Side-chain replacements in a nanobody modelled against a Streptomyces regulatory protein

The target was a regulatory protein from Streptomyces sp. PRh5, possibly a single domain of it: MEDAMPIHRRTFPGEPQQLRAARSWTRATLNGHPHSEDAALIVTELGTNALMHTASGDPAGAFHVALTVSELTVTIAVTDSGDAKTSSHLASRR

The starting binder was a 114-residue nanobody: QVQLVESGGGLVQAGGSLRLSCAASGSISNPDFIGWYRQAPGKQRELVAAIVSGVGTNYADSVKGRFTLSRDNAKNTVYLQMNSLKPEDTAVYYCNVFDDDAYWGQGTQVTVSS

Computed backbone of the complex, before any changes:
Amino acid sequence: MEDAMPIHRRTFPGEPQQLRAARSWTRATLNGHPHSEDAALIVTELGTNALMHTASGDPAGAFHVALTVSELTVTIAVTDSGDAKTSSHLASRR
Amino acid sequence: QVQLVESGGGLVQAGGSLRLSCAASGSISNPDFIGWYRQAPGKQRELVAAIVSGVGTNYADSVKGRFTLSRDNAKNTVYLQMNSLKPEDTAVYYCNVFDDDAYWGQGTQVTVSS
Repeated sequence: MEDAMPIHRRTFPGEPQQLRAARSWTRATLNGHPHSEDAALIVTELGTNALMHTASGDPAGAFHVALTVSELTVTIAVTDSGDAKTSSHLASRR
Repeated sequence: QVQLVESGGGLVQAGGSLRLSCAASGSISNPDFIGWYRQAPGKQRELVAAIVSGVGTNYADSVKGRFTLSRDNAKNTVYLQMNSLKPEDTAVYYCNVFDDDAYWGQGTQVTVSS
């Protein structure tokens, strides 16, 4: 596999049911990746934090997920429609 | 099919405590999300505490350290322990459970007097 680092992005409405959607999207996007399940968990955790801290339960609110992917790593970033940004990095060697 | 019943609300002085309960009348097969929301008059509903499947328990910054969410699976019940209550905690509190369907309670009023 080439070491190019694709970035996959998607926006989800700021509602609890969208945590399931974000988790499923992450698994599908990273199908076969060694960090697929861990990334899905982290997306869910960061999405929950987004729901709590900004436009949680607000129909106008949203959270945005970006996955930066290589063969051995995933960087997860979640931002909300306000200004809060959080990220996490998964690597096989560690 | 499943009904959620909140209880434990009431009037309390600032600095006091209340324990809210949310009892399910039937089985909830696979909840992705269990949460407590609150809504004060004229304000938007806000999520204050949640248990998220695979993740654990999360709290809004405004209640962190003061509220504790727990569940008793044997009793099919979720609790919100609210300590060090402030007048700004005054709201109707709603229990919410999501699996394949969303279930909401009727709400219980919490009023914190200064």

The site was mostly helical, with target P16, Q17, L19, R20 and R23 on one stretch and L41 through H53 on another, followed by a loop. Binder D32 and D100 formed salt bridges to the target's arginines, while F33, L47, V52, V55, N58 and F98 packed against the helices. All structures and binding changes described here were computed, and none was measured.

Residues are numbered sequentially along each chain, without an antibody numbering scheme. Every replacement was made in the binder, and each design was compared with the baseline, the best design up to that point.

The first design, D99Q+D100W, changed CDR3, where D99 made a backbone hydrogen bond to target R20 and D100 a salt bridge to it. The variant looked like a far worse binder than the baseline in the prediction. It could not be placed reliably on the target. Removing negative charge beside an arginine was a plausible cause, although the replacements could not be separated.

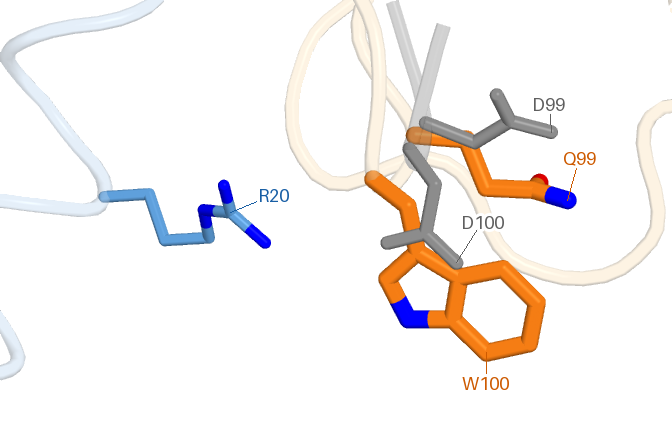
D99Q+D100W near target R20, with old side chains in gray, new ones in orange and target residues in blue. Only one of the repeated predictions is pictured each time, with dashes for its possible hydrogen bonds; the text goes by what most predictions agree on, which may be fewer bonds.

D32S+S53K replaced the CDR1 aspartate that paired with target R20 and R23, and a CDR2 serine that grazed R23. Modelled binding dropped sharply. No dependable pose emerged. Serine could not sustain the salt bridges, and lysine would bring positive charge near R23, so either may have contributed.

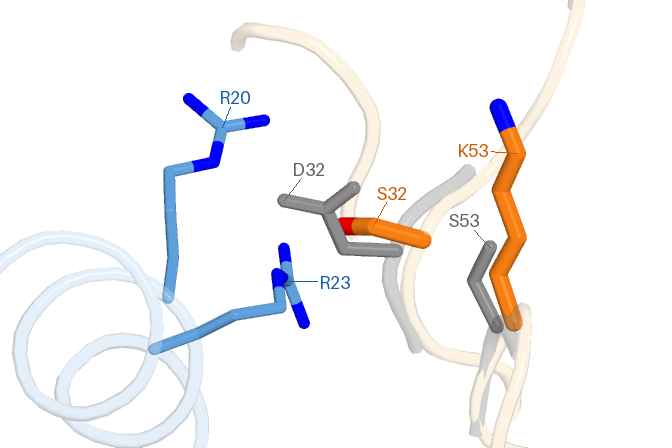
D32S+S53K laid onto the earlier design's pose, with target R20 and R23.

In N58R+F98W, the original CDR2 asparagine rested on target T48, and the CDR3 phenylalanine on Q17 and R20. Predicted binding was essentially unaffected, and the baseline stayed. R58 kept the T48 contact and added a salt bridge to target E45, while W98 packed on P16 and Q17 instead of Q17 and R20. A gain at one position may have offset a loss at the other, or both may have been neutral.

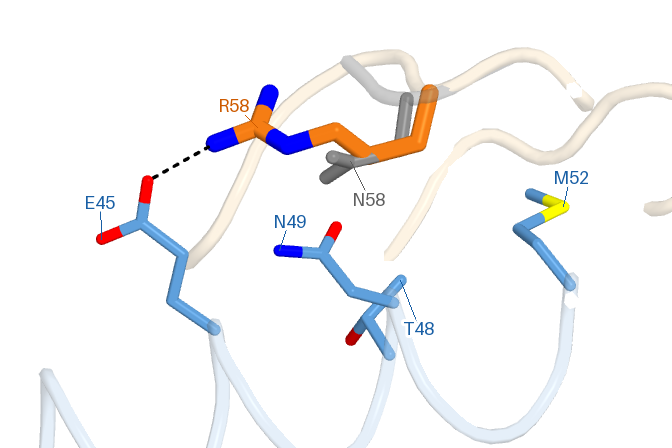
N58R with target E45, T48, N49 and M52.

V55H altered a CDR2 valine that sat against target L41, T44 and E45. This variant was predicted to be a much poorer binder. Its position on the target was uncertain. The larger, more polar imidazole probably fitted badly where a compact aliphatic group had lain against the helix.

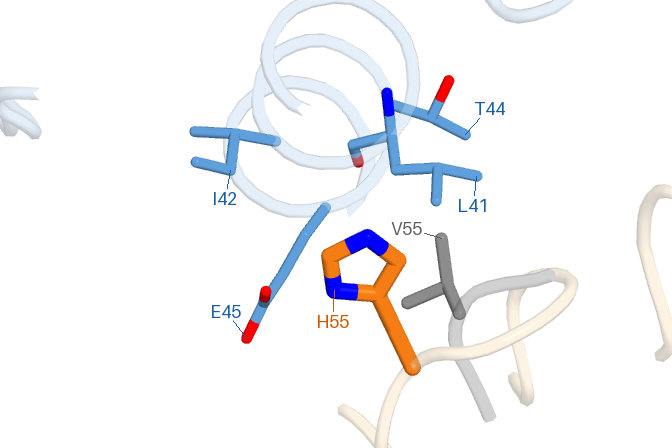
V55H with target L41, I42, T44 and E45.

Y59T shortened a CDR2 side chain that only brushed target M52. Computed binding held steady, and the replacement was not kept. T59 remained just as marginal, while binder Q44 gained contact with target G57 and binder N58 a hydrogen bond to target N49. The tyrosine ring apparently contributed little.

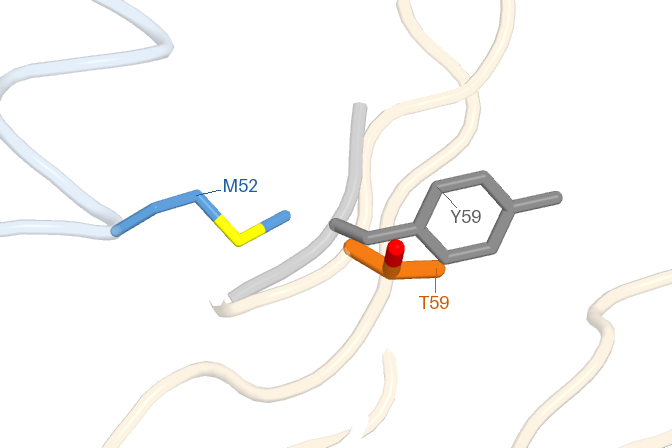
Y59T beside target M52.

D99Y changed only the aspartate that had a backbone hydrogen bond to target R20. Predicted binding suffered severely. The model found no convincing arrangement of the complex. A backbone bond does not in itself require aspartate, so the result suggested that the side chain also mattered, through its charge or its influence on the shape of CDR3.

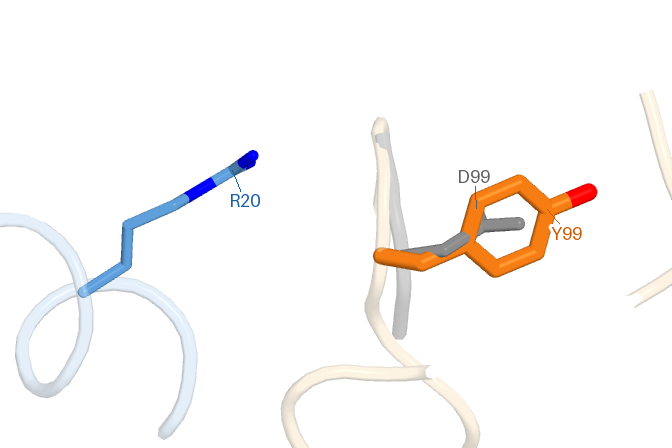
D99Y beside target R20.

Y59W+D100Y combined a larger ring at the fringe of target M52 with removal of the D100 salt bridge to target R20. The variant appeared, by computation, to be a far weaker binder. No pose was trustworthy enough to read contacts from. The lost charge was the likelier explanation, given the slight contact at position 59, but it was not isolated.

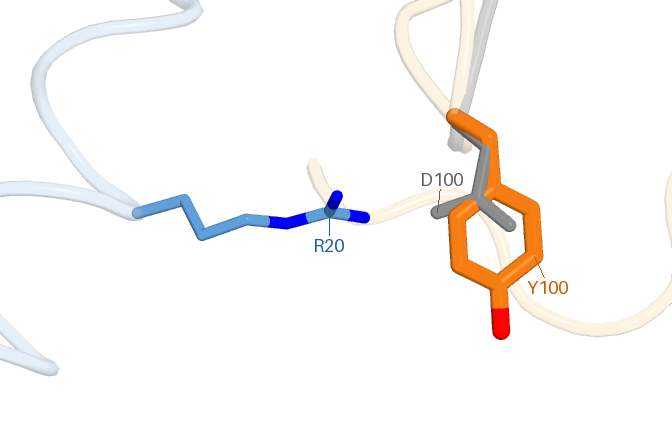
D100Y beside target R20.

Y59P+F98Y replaced the tyrosine skirting target M52 and the phenylalanine lying on target Q17 and R20. Binding fell, according to the model. The binder again lacked a reliable placement. Proline could have distorted the backbone at the end of CDR2, or the added hydroxyl at position 98 could have disturbed packing.

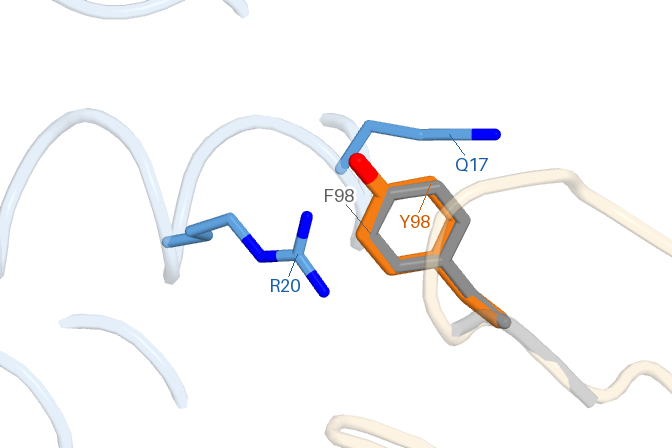
F98Y with target Q17 and R20.

D32Y+S53L exchanged the aspartate bridging target R20 and R23, and the serine at the edge of R23, for larger uncharged residues. Expected binding was about the same, so the baseline was retained. Y32 packed on target L19 and R20, and L53 made a backbone hydrogen bond to R23. Set against D32S+S53K, this suggested that the salt bridges at position 32 were dispensable if other contacts, such as those of a ring, took their place.

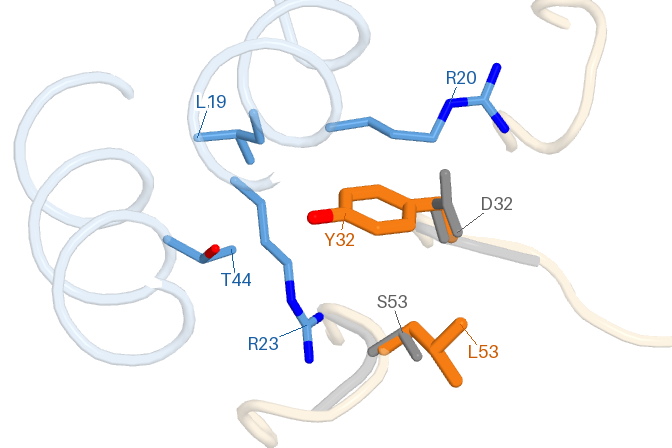
D32Y+S53L with target L19, R20, R23 and T44.

N58Q added a methylene group to the asparagine resting on target T48. The variant was predicted to be a better binder and became the baseline. Q58 kept the T48 contact, packed on target M52 and hydrogen-bonded to the backbone of target E45. The extra length probably brought the amide within reach of that backbone. Reach alone may not have been sufficient, since arginine had also reached E45, with no net gain alongside F98W.

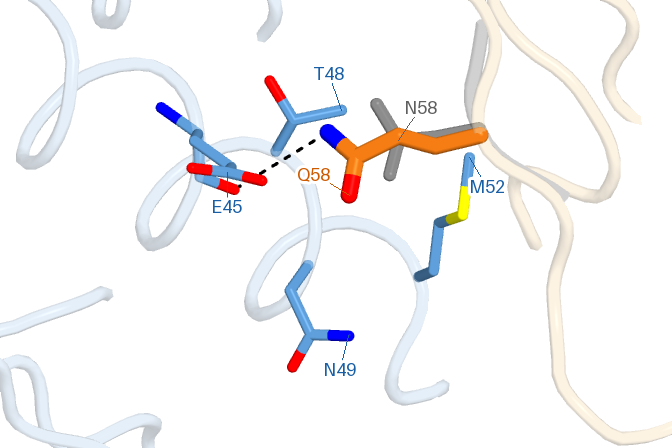
N58Q with target E45, T48, N49 and M52.

Y59K+D100E, built on N58Q, changed the tyrosine near target M52 and lengthened the acid paired with target R20. Modelled binding dropped. K59 stayed peripheral, and E100 made only glancing contact with R20. Binder D32 regained a salt bridge to target R23, while binder S53 lost the backbone hydrogen bond to R23 that it had in this baseline. Retaining the charge at position 100 may not have been enough without the geometry of aspartate, although the lysine could also have been responsible.

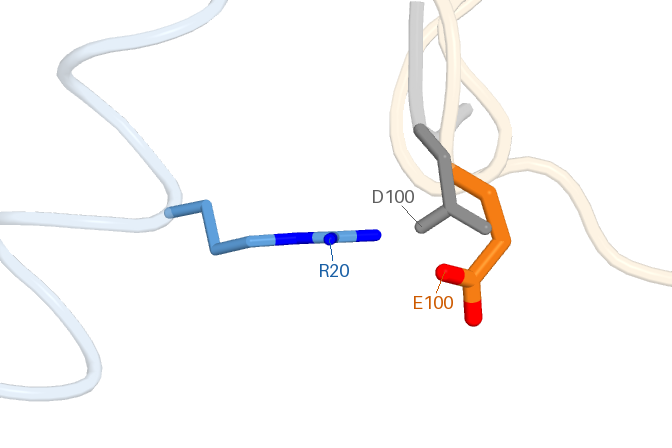
D100E beside target R20.

F33Y+S53N involved the CDR1 phenylalanine packed on target P16 and L19, and the serine with the backbone hydrogen bond to target R23. Predicted binding suffered heavily. No credible pose was obtained. A hydroxyl may have been unwelcome against the nonpolar proline and leucine, but an effect of N53 could not be excluded.

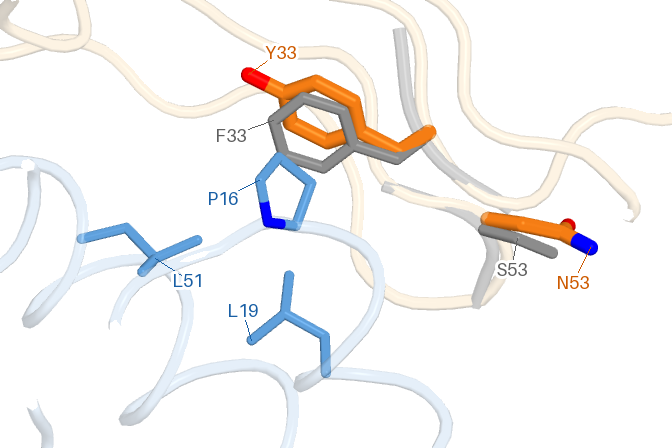
F33Y+S53N laid onto the earlier design's pose, with target P16, L19 and L51.

S53L+A102S replaced that same serine next to target R23 and a CDR3 alanine with no consistent target contact. The model rated the variant a better binder, and both replacements joined N58Q in the baseline. L53 touched target R23 and T44 only lightly, S102 made no lasting contact, and binder D32 recovered its salt bridge to R23. These contacts did not clearly explain the gain, and neither replacement could be credited alone.

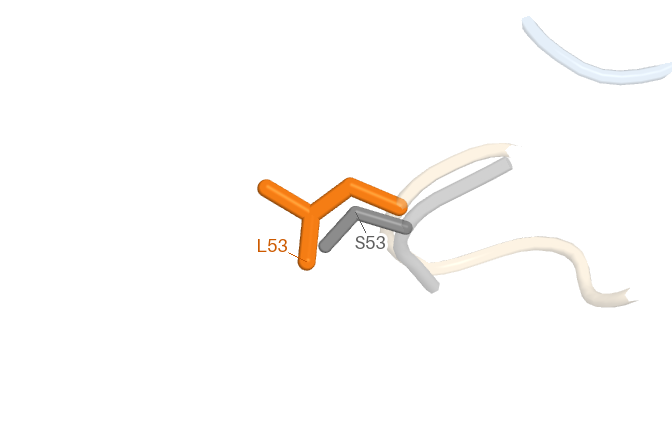
S53L, with no target residue close enough to be drawn.

D32W+Y59W put tryptophan in place of the aspartate paired with target R20 and R23 and of the tyrosine bordering target M52. Computed binding rose, and both replacements were carried forward. W32 packed across target L19, R20, R23 and T44, whereas W59 still only skimmed M52. Binder D99 gained a salt bridge to R20, Q58 packing on E45 and F98 packing on P16, while V52 lost its packing on T48.

The broad indole at position 32 was the likelier source of the gain, since it could cover both leucine and the long arginine side chains while D99 supplied a countercharge. This fitted the earlier results with serine and tyrosine, although D32W was never tested alone.

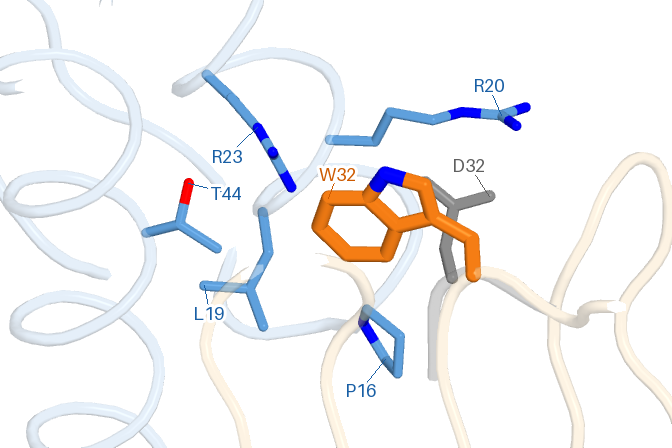
D32W with target P16, L19, R20, R23 and T44.

W59Y+D100F restored the original tyrosine near target M52 and replaced D100, which by now only grazed target R20. Predicted binding suffered greatly. Y59 and F100 both made marginal contacts, and binder F98 lost its packing on target P16. These small changes did not account for so large a loss. Because earlier baselines had carried Y59, suspicion fell on D100F, perhaps through the loss of negative charge near R20 or a shift in CDR3.

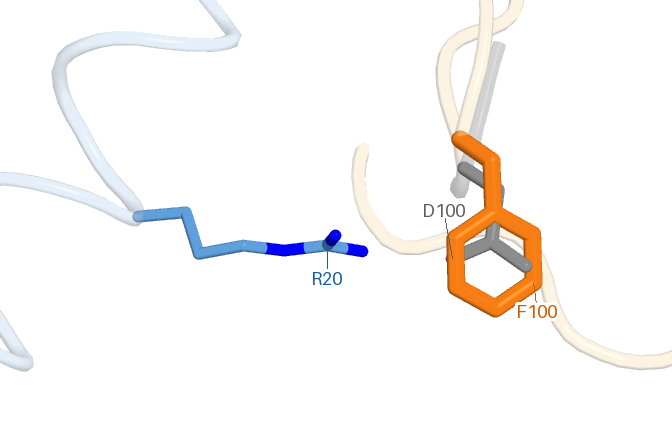
D100F beside target R20.

V52L+D99R enlarged a CDR2 valine lightly touching target T44 and T48, and reversed the charge of the aspartate that held target R20 by a salt bridge and a backbone hydrogen bond. The variant looked like a far worse binder in the model and was discarded. It had no well-defined pose. Repulsion between R99 and R20 was plausible, and every replacement of D99 had removed its negative charge, but leucine might also have crowded the helix.

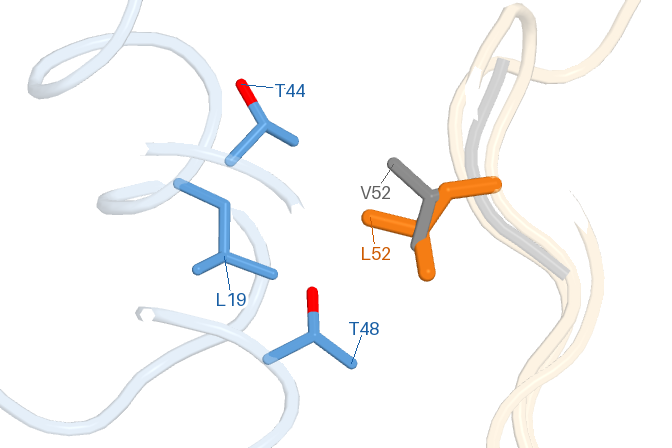
V52L with target L19, T44 and T48.

The best design overall carried D32W+S53L+N58Q+Y59W+A102S and was predicted to bind far better than the starting nanobody, with moderate confidence in its interface. Its sequence was: QVQLVESGGGLVQAGGSLRLSCAASGSISNPWFIGWYRQAPGKQRELVAAIVLGVGTQWADSVKGRFTLSRDNAKNTVYLQMNSLKPEDTAVYYCNVFDDDSYWGQGTQVTVSS

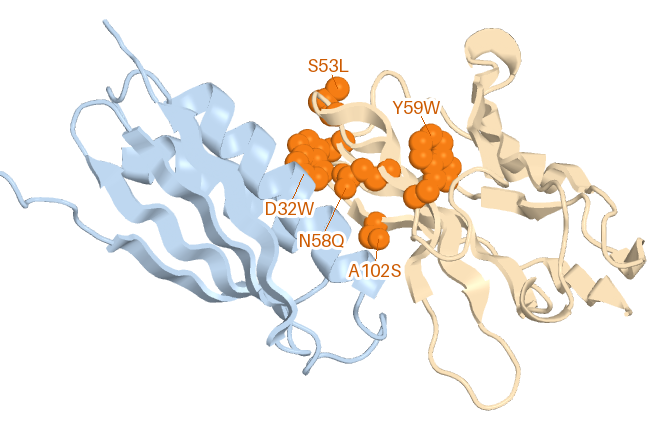
The final complex, with the target in pale blue, the binder in pale orange and side chains that differ from the start as orange spheres.

Taken together, the predictions favored a binder that met target R20 and R23 with both aromatic surface and nearby negative charge. Binder W32 covered these arginines and L19, F33 lay on P16 and L19, and F98 on P16, Q17 and R20. Aspartate was preferred at position 99, where it bonded to R20, and apparently at 100, although that position was never changed alone. L53 made a backbone hydrogen bond to R23 in the final model. Along the other helical stretch, the predictions favored a compact nonpolar residue at 55 against target T44 and E45, and glutamine at 58 to reach the E45 backbone and pack on T48 and M52. Framework L47, never varied, covered target L51 and M52, while positions 59 and 102 offered little direct contact.

The predictions argued against replacing either CDR3 aspartate or putting histidine at 55. On weaker evidence from paired replacements, they also disfavored serine at 32, lysine or asparagine at 53, tyrosine at 33 or 98, leucine at 52, and proline or lysine at 59.